# Nanobody design against a DUF2536 protein

The target was a DUF2536 domain-containing protein from Bacillaceae: MNFITELIHDKVEAAEAVSLLELEKKINDLIEINKALMLEVHHISYQVASSPKGFLLYSAIVHFKAKKHA

The starting nanobody, numbered sequentially, was: DVQLVESGGGLVQPGGSLRLSCAASGRALRDLYTGWFRQAPGKEREFVVAILTNGATIDAVSLEGRFTISRDNAKNTVYLQINSLRPEDTAVYYCASEEATDTVGLGLAESYDYWGQGTLVTVSS

Modelled complex:
């Protein structure tokens, strides 16, 4: 494989929001940004937790990997 | 148009493992987002895991990695491997699929278009 492909590394992005809908929008924005870098989603892990102030916080870790050619 | 049929449920002991199957007809699962949900007695339906068209997966941290989804495109079947079973995993497990789009949903049940009838998993206490 050529030198350019070896420069594209795995990438982990994090996002959080106070609603699942907002979290989904942030994740999809990250997907669009990383698509331009030839990265695609490999894994998403998300959680919801109560904050000390009593509201729910939604967070996610998105693992991107290099797209495979053809 | 898509029909989903779950199988593999049953009675298991705590600490055991179980593999559920979801066989599809009407459409190829490689072209759909497919996920597993569960509903325990008296509780709301809960997202477990999902697999996207490119093979990427979505899971919930609260399930501690005990639930693994996989897809066999040749058999048009999705599997749920459940390890380290606990009594609180007792539930009816549902397979569901939705049309693949260029956006990702985080397991909202309302997003899924096709549902199976479910398979019961009982973990003895």
């Amino acid at each position: 494989m050529n030198f350019i492909t070896e420069l594209i590394h795995d990438k982990v992005e994090a996002a959080e929001a106070v609603s699942l809908l907002e979290l989904e929008k942030k994740i999809n924005d990250l997907i669009e940004i990383n698509k331009a870098l030839m990265l695609e989603v490999h894994h998403i892990s998300y959680q919801v937790a109560s904050s000390p102030k009593g509201f729910l916080l939604y967070s996610a870790i998105v693992h991107f990997k290099a797209k495979k050619h053809a | 148009d898509v029909q989903l049929v779950e199988s593999g449920g049953g009675l298991v002991q705590p600490g055991g493992s179980l593999r559920l199957s979801c066989a599809a007809s009407g459409r190829a699962l490689r072209d759909l987002y497919t996920g597993w949900f569960r509903q325990a007695p008296g509780k709301e339906r809960e997202f477990v895991v999902a697999i996207l068209t490119n093979g990427a997966t979505i899971d919930a941290v609260s399930l501690e990695g005990r639930f693994t989804i996989s897809r066999d495109n040749a058999k048009n079947t999705v599997y749920l491997q459940i390890n380290s079973l606990r009594p609180e995993d007792t539930a009816v497990y549902y397979c569901a699929s939705e049309e693949a789009t260029d956006t990702v949903g985080l397991g909202l049940a309302e997003s899924y278009d096709y549902w199976g009838q479910g398979t019961l998993v009982t973990v003895s206490s």

Nothing was measured in a laboratory; every structure and outcome here was a computed prediction.

## 1. Positions 58, 104, 106 and 107

The first design was p.Ile58Val/p.Val104Leu/p.Leu106Phe/p.Gly107Phe. In CDR2, Ile58 had touched target strand residues Ile44 and Tyr46. In CDR3, Val104 had met target helix residues Asn28 and Ile31, Leu106 had covered Leu20, Leu23, Glu24 and Ile27, and Gly107 had no stable contact.

The swaps were predicted to enhance affinity greatly, and this became the template, the running best. Phe107 spanned target Leu20, Leu23, Glu24, Ile27 and Tyr46, its backbone hydrogen-bonding to Glu24, while Phe106 lay against Ile27 and Ile44. Val58 lost target Tyr46, and Leu104 lost Ile31. Filling the hydrophobic surface between helix and strand probably helped, although no swap was tested alone.

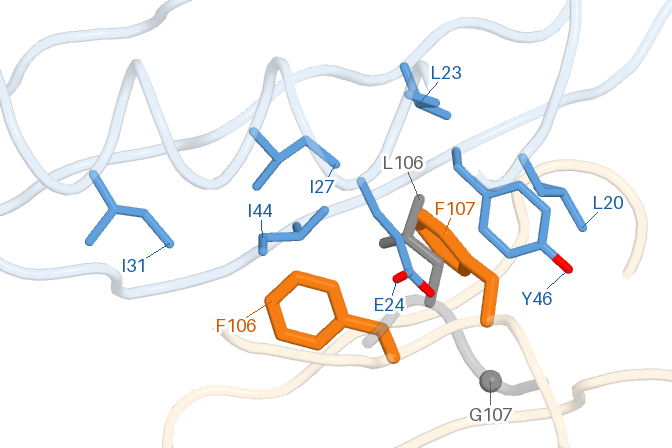
Swaps p.Leu106Phe/p.Gly107Phe near target Leu20, Ile27, Ile44 and Tyr46, with old side chains gray, new ones orange and target residues blue. Here and below, any dashes link polar atoms that lie close in one sampled model; the text goes by what most predictions agree on, which may be fewer bonds.

## 2. Positions 57 and 105

Before p.Thr57Ala/p.Gly105His, Thr57 had paired backbones with target Ile44, and Gly105 had grazed target Glu24.

This binder was expected to hold on about as tightly as the template, which stayed. Ala57 kept the pairing, which needs no particular side chain. His105 hydrogen-bonded to target Glu24, but binder Leu108 lost its backbone bond there, perhaps cancelling the gain.

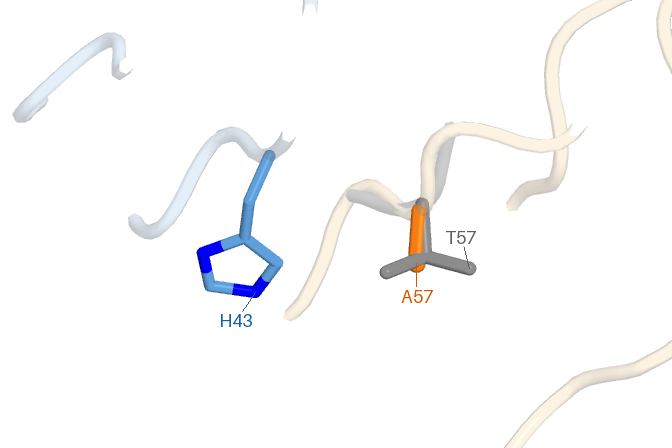
Swap p.Thr57Ala beside target His43.

## 3. Positions 58 and 102

In p.Val58Phe/p.Asp102Glu, the outgoing valine had rested on target Ile44, and the aspartate had brushed target Asn28.

Predicted binding was far weaker than the template's. No reliable complex emerged, so crowding by the larger ring at 58 was only a guess.

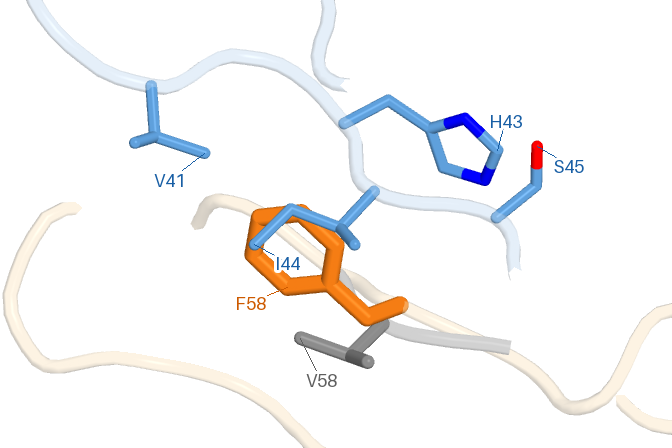
Swap p.Val58Phe overlaid on the earlier pose, near target Val41 and Ile44.

## 4. Positions 56, 57, 58 and 102

Next came p.Ala56Ser/p.Thr57Leu/p.Val58Leu/p.Asp102Glu. Ala56 had touched target Val41 and His42, Thr57 and Val58 had met Ile44, and Asp102 had skimmed Asn28.

The swaps were predicted to reduce affinity sharply, and the binder could not be placed with confidence. Removing two β-branched residues, which favor strands, may have disturbed CDR2, but Glu102 was also shared with design 3.

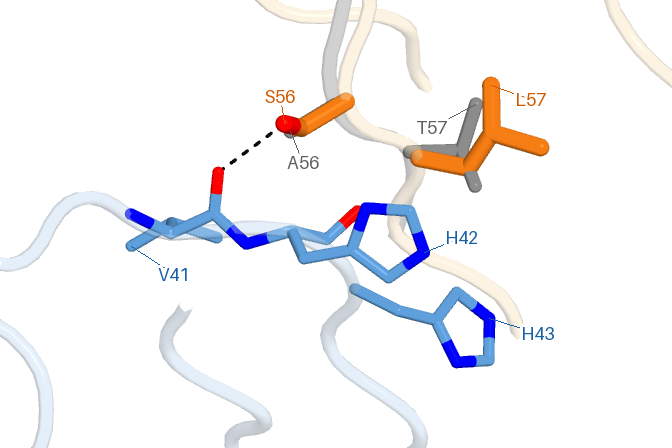
Swaps p.Ala56Ser/p.Thr57Leu near target Val41, His42 and His43.

## 5. Positions 54, 56, 102 and 104

Before p.Asn54Arg/p.Ala56Gly/p.Asp102Asn/p.Leu104Pro, Asn54 had hydrogen-bonded to the target's Val41 backbone, and Ala56 had touched Val41 and His42. Asp102 had grazed target Asn28, to which Leu104's backbone bonded.

The modelled grip was looser than the template's. Arg54 traded the backbone bond for a salt bridge with target Glu40, and Gly56 made only faint contact. Asn102 stayed peripheral, and Pro104 kept its bond to target Asn28. An exposed salt bridge may have been poor compensation for asparagine's bond.

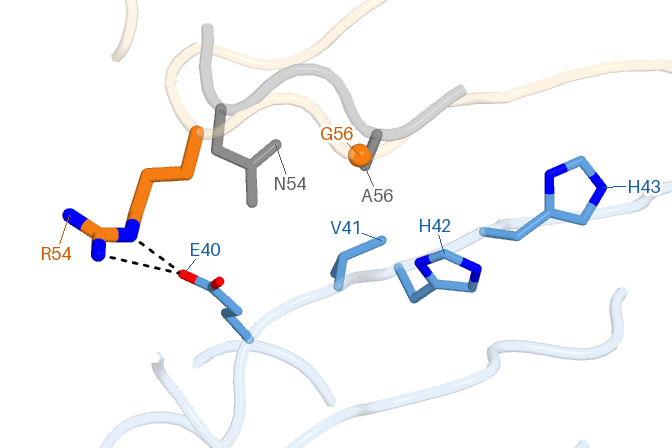
Swaps p.Asn54Arg/p.Ala56Gly beside target Glu40, Val41 and His42.

## 6. Positions 54 and 105

Design p.Asn54Gly/p.Gly105Asp replaced the asparagine bonded to target Val41 and the glycine near target Glu24.

It was computed to bind far more weakly, with no trustworthy placement. Glycine could not supply asparagine's side-chain bond, and aspartate might have repelled target Glu24.

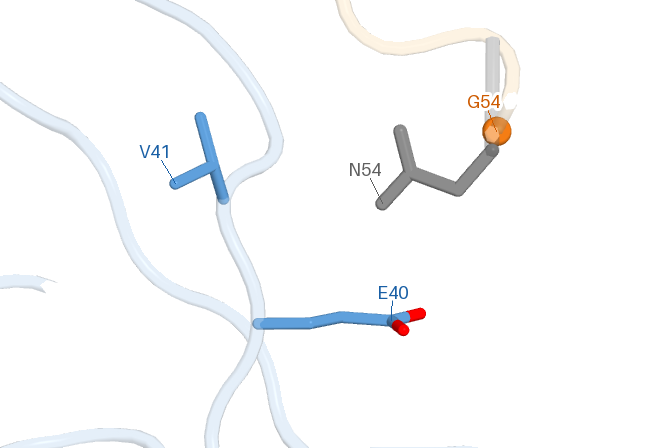
Swap p.Asn54Gly near target Glu40 and Val41.

## 7. Positions 104 and 107

Before p.Leu104Val/p.Phe107Tyr, Leu104 had bonded through its backbone to target Asn28, and Phe107 had bridged the target's helix and Tyr46.

Predicted affinity fell steeply. Val104 kept its bond, but Tyr107 lost target Leu23, and binder residues 107 and 108 both lost backbone bonds to target Glu24. The added hydroxyl may have suited this hydrophobic site poorly.

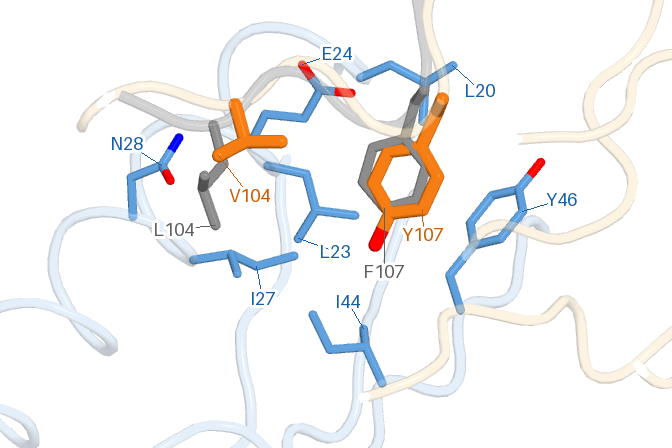
Swaps p.Leu104Val/p.Phe107Tyr among target Leu23, Glu24, Asn28 and Tyr46.

## 8. Positions 103 and 105

In p.Thr103Tyr/p.Gly105Lys, the old residues had only skimmed target Asn28 and Glu24, respectively.

This binder was expected to hold on more tightly and became the template. Tyr103 lay against target Asn28, Lys105 against Glu24, and binder Leu104 reached target Ile31, although Leu108's backbone bond was lost. Broader helix coverage and a positive charge near glutamate plausibly helped, though no salt bridge appeared.

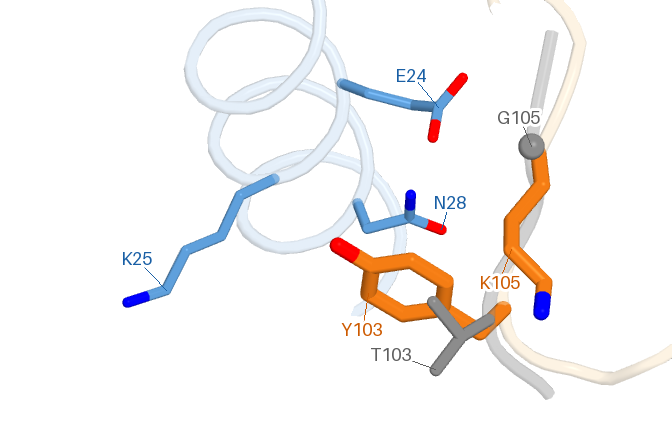
Swaps p.Thr103Tyr/p.Gly105Lys beside target Glu24, Lys25 and Asn28.

## 9. Positions 52 and 58

Before p.Leu52Ile/p.Val58Phe, Leu52 had brushed target Val41, and Val58 had rested on target Ile44.

Modelled binding was far weaker. Ile52 made no lasting contact. Phe58 touched target Val41 and Ile44, while binder Phe106 lost target Ile27 and Ile44. The ring at 58 may have displaced CDR3, which would also fit design 3.

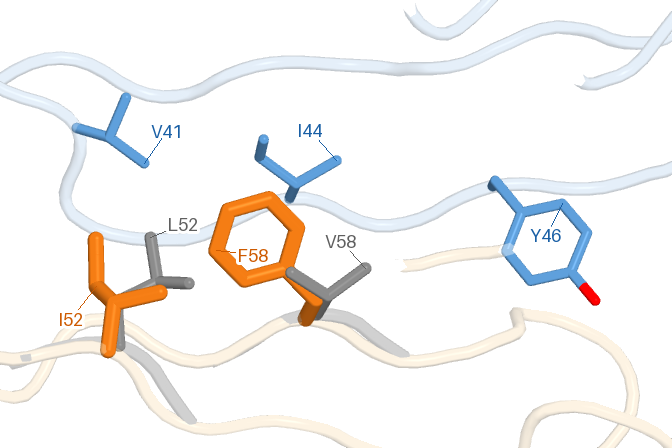
Swaps p.Leu52Ile/p.Val58Phe near target Val41, Ile44 and Tyr46.

## 10. Positions 56 and 59

Design p.Ala56Leu/p.Asp59Asn changed the alanine against target Val41 and His42, and the aspartate that hydrogen-bonded to His43 and paired backbones with Ile44 and Tyr46.

The swaps were predicted to reduce affinity greatly, leaving the binding mode uncertain. Leucine may have been too bulky, or the target histidine may have preferred a charged partner.

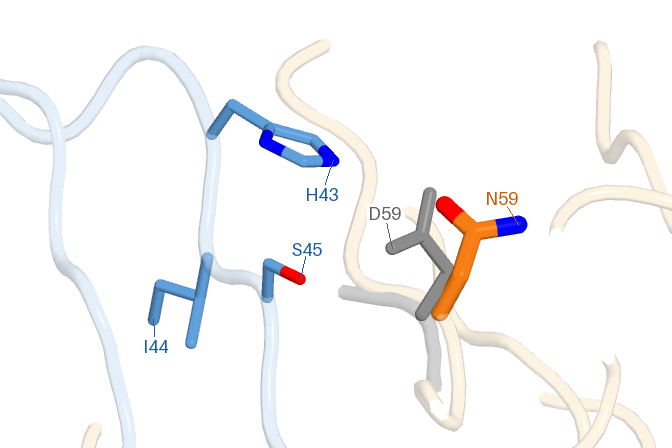
Swap p.Asp59Asn overlaid on the earlier pose, beside target His43, Ile44 and Ser45.

## 11. Positions 56 and 104

Before p.Ala56Gly/p.Leu104Ile, Ala56 had touched target Val41 and His42, and Leu104 had met target Asn28 and Ile31.

The predicted hold was about as tight, and the template stayed. Ile104 reproduced leucine's contacts. Gly56 made lighter contact, perhaps offset by binder Thr57 pairing backbones with target His42. This suggested that Gly56 alone did not explain design 5.

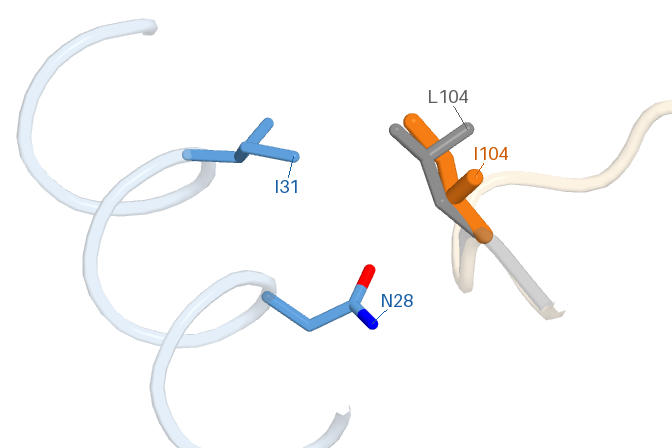
Swap p.Leu104Ile beside target Asn28 and Ile31.

## 12. Positions 104 and 107

In p.Leu104Asn/p.Phe107Trp, the leucine had touched target Asn28 and Ile31, and the phenylalanine had spanned the helix and Tyr46.

This design was computed to bind far more weakly. Asn104 added a hydrogen bond to target Asn28 but lost Ile31, while Trp107 kept phenylalanine's partners. Lost hydrophobic contact or an oversized ring could have been responsible.

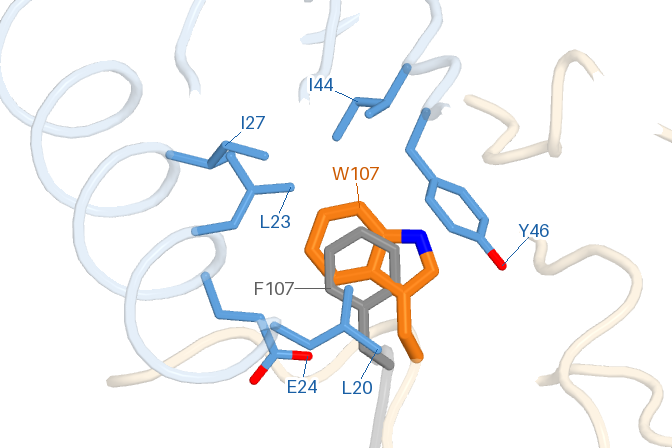
Swap p.Phe107Trp among target Leu20, Leu23, Ile27 and Tyr46.

## 13. Positions 54, 56, 104 and 107

Next was p.Asn54Phe/p.Ala56Leu/p.Leu104Ile/p.Phe107Thr. Asn54 had bonded to target Glu40 and Val41, with Ala56 against Val41 and His42. Leu104 had met target Asn28 and Ile31, and Phe107 the helix and Tyr46.

Predicted affinity dropped sharply, and no dependable complex formed. Ile104 had been tolerated, so suspicion fell on the added CDR2 bulk and the missing ring at 107.

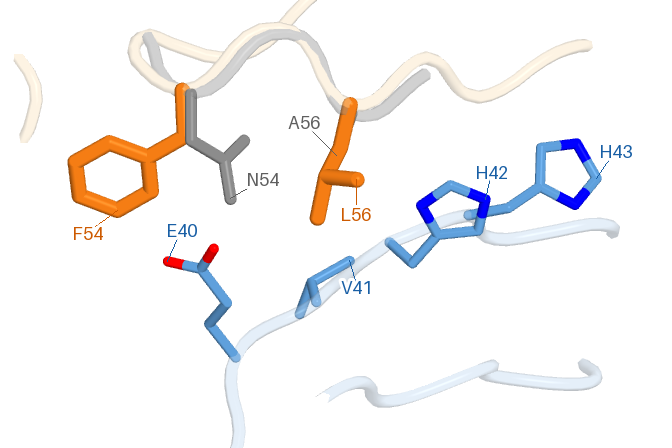
Swaps p.Asn54Phe/p.Ala56Leu overlaid on the earlier pose, near target Glu40, Val41 and His42.

## 14. Positions 104 and 107

Design p.Leu104Tyr/p.Phe107Tyr again replaced the leucine against target Ile31 and the phenylalanine between helix and strand.

The modelled grip was far looser. Both tyrosines kept their predecessors' contacts, and only binder Asn54's bond to target Glu40 disappeared. The contacts did not explain so large a drop, though burying a hydroxyl at 107 would fit design 7 too.

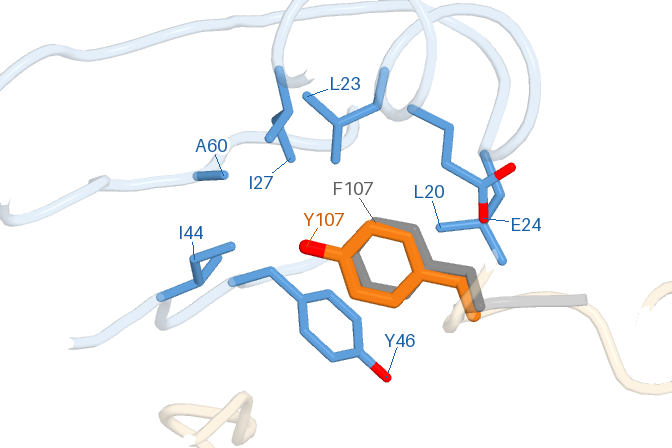
Swap p.Phe107Tyr among target Leu23, Ile27, Ile44 and Tyr46.

## 15. Positions 52, 102, 107 and 108

Before p.Leu52Tyr/p.Asp102Arg/p.Phe107Leu/p.Leu108Phe, Leu52 and Asp102 had grazed target Val41 and Asn28, respectively. Phe107 had bridged helix and strand, and Leu108 had touched target Leu20 and Leu21.

Predicted binding was far weaker. Tyr52 and Arg102 stayed marginal, and Phe108 kept the same partners. Leu107 lost target Leu23 and Ile27, suggesting that it underfilled the site.

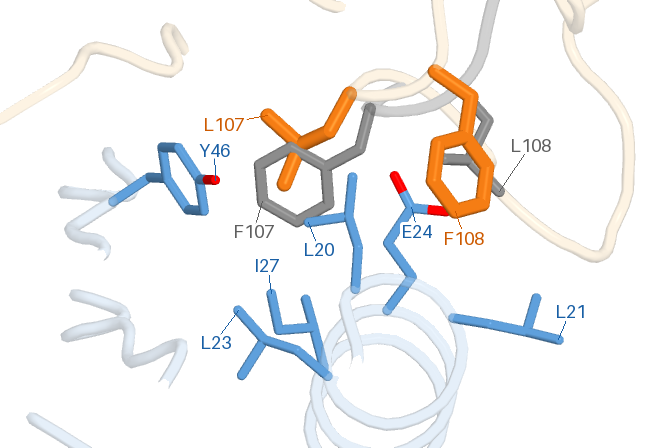
Swaps p.Phe107Leu/p.Leu108Phe near target Leu20, Leu21, Leu23 and Ile27.

## 16. Positions 104 and 105

In p.Leu104Val/p.Lys105Asn, the leucine had met target Asn28 and Ile31, and the lysine had lain along target Glu24.

The swaps were predicted to reduce affinity greatly. Val104 touched target Ile27 instead of Ile31, and Asn105 hardly reached Glu24. Binder Phe106, Phe107 and Leu108 each lost helix contact, so the shorter side chains may have unseated the loop.

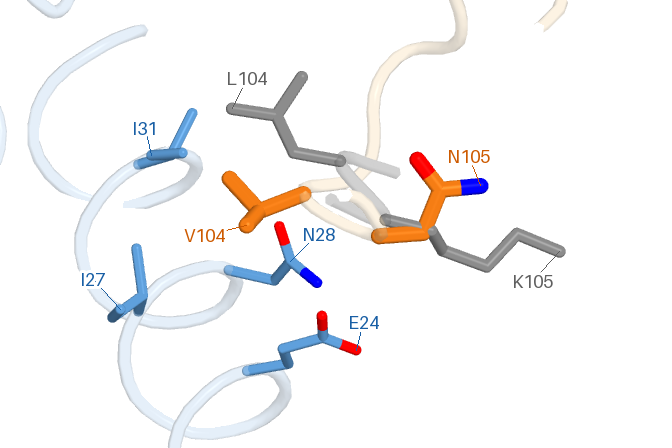
Swaps p.Leu104Val/p.Lys105Asn near target Glu24, Ile27, Asn28 and Ile31.

## 17. Positions 33 and 98

Design p.Tyr33Asn/p.Glu98Arg changed a CDR1 residue and a CDR3 residue, neither in stable contact with the target.

This binder was expected to hold on more tightly and became the template. Neither new residue engaged the target, and binder Leu108 lost target Leu20. The contacts did not explain the gain; altered loop shape or overall charge might have contributed.

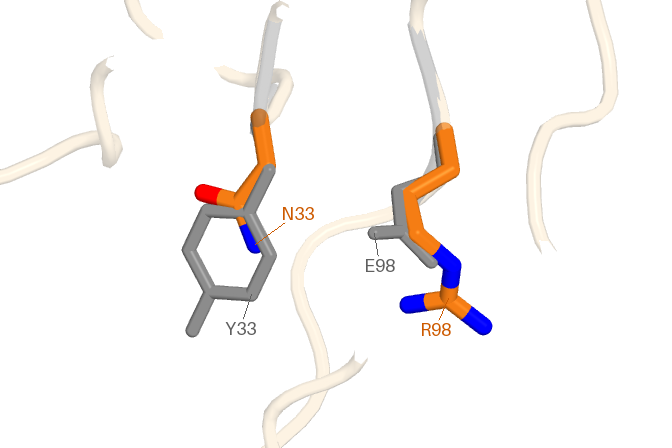
Swaps p.Tyr33Asn/p.Glu98Arg, with no target residue close enough to be drawn.

## What the predictions favored

Design 17, which also carried the swaps of designs 1 and 8, was best overall and was predicted to bind far more strongly than the start: DVQLVESGGGLVQPGGSLRLSCAASGRALRDLNTGWFRQAPGKEREFVVAILTNGATVDAVSLEGRFTISRDNAKNTVYLQINSLRPEDTAVYYCASREATDYLKFFLAESYDYWGQGTLVTVSS

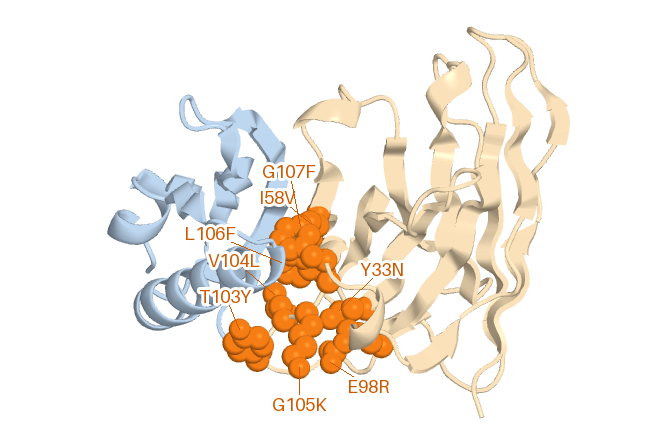
The final complex, with the target pale blue, the binder pale orange and side chains differing from the start as orange spheres.

Along the target's strand, the predictions favored backbone pairing of binder residues 57, 59 and 61 with target Ile44 and Tyr46. Around that pairing they favored Asn54 bonding to target Val41, alanine or glycine at 56, compact Val58 against target Ile44, and Asp59 beside target His43. Framework Phe47 and Ala60 supported target Tyr46.

Across the target's helix, they favored phenylalanines at binder positions 106 and 107, covering hydrophobic surface while their backbones bonded to target Glu24. Leucine or isoleucine at 104 suited target Ile31, Tyr103 suited Asn28, Lys105 suited Glu24, and Leu108 rested on Leu21.

Because swaps always came in groups, the warnings were inferences. The predictions disfavored designs with bulk at binder positions 56 or 58, replacements for Asn54, an acid at 105, or any tested substitute for Phe107.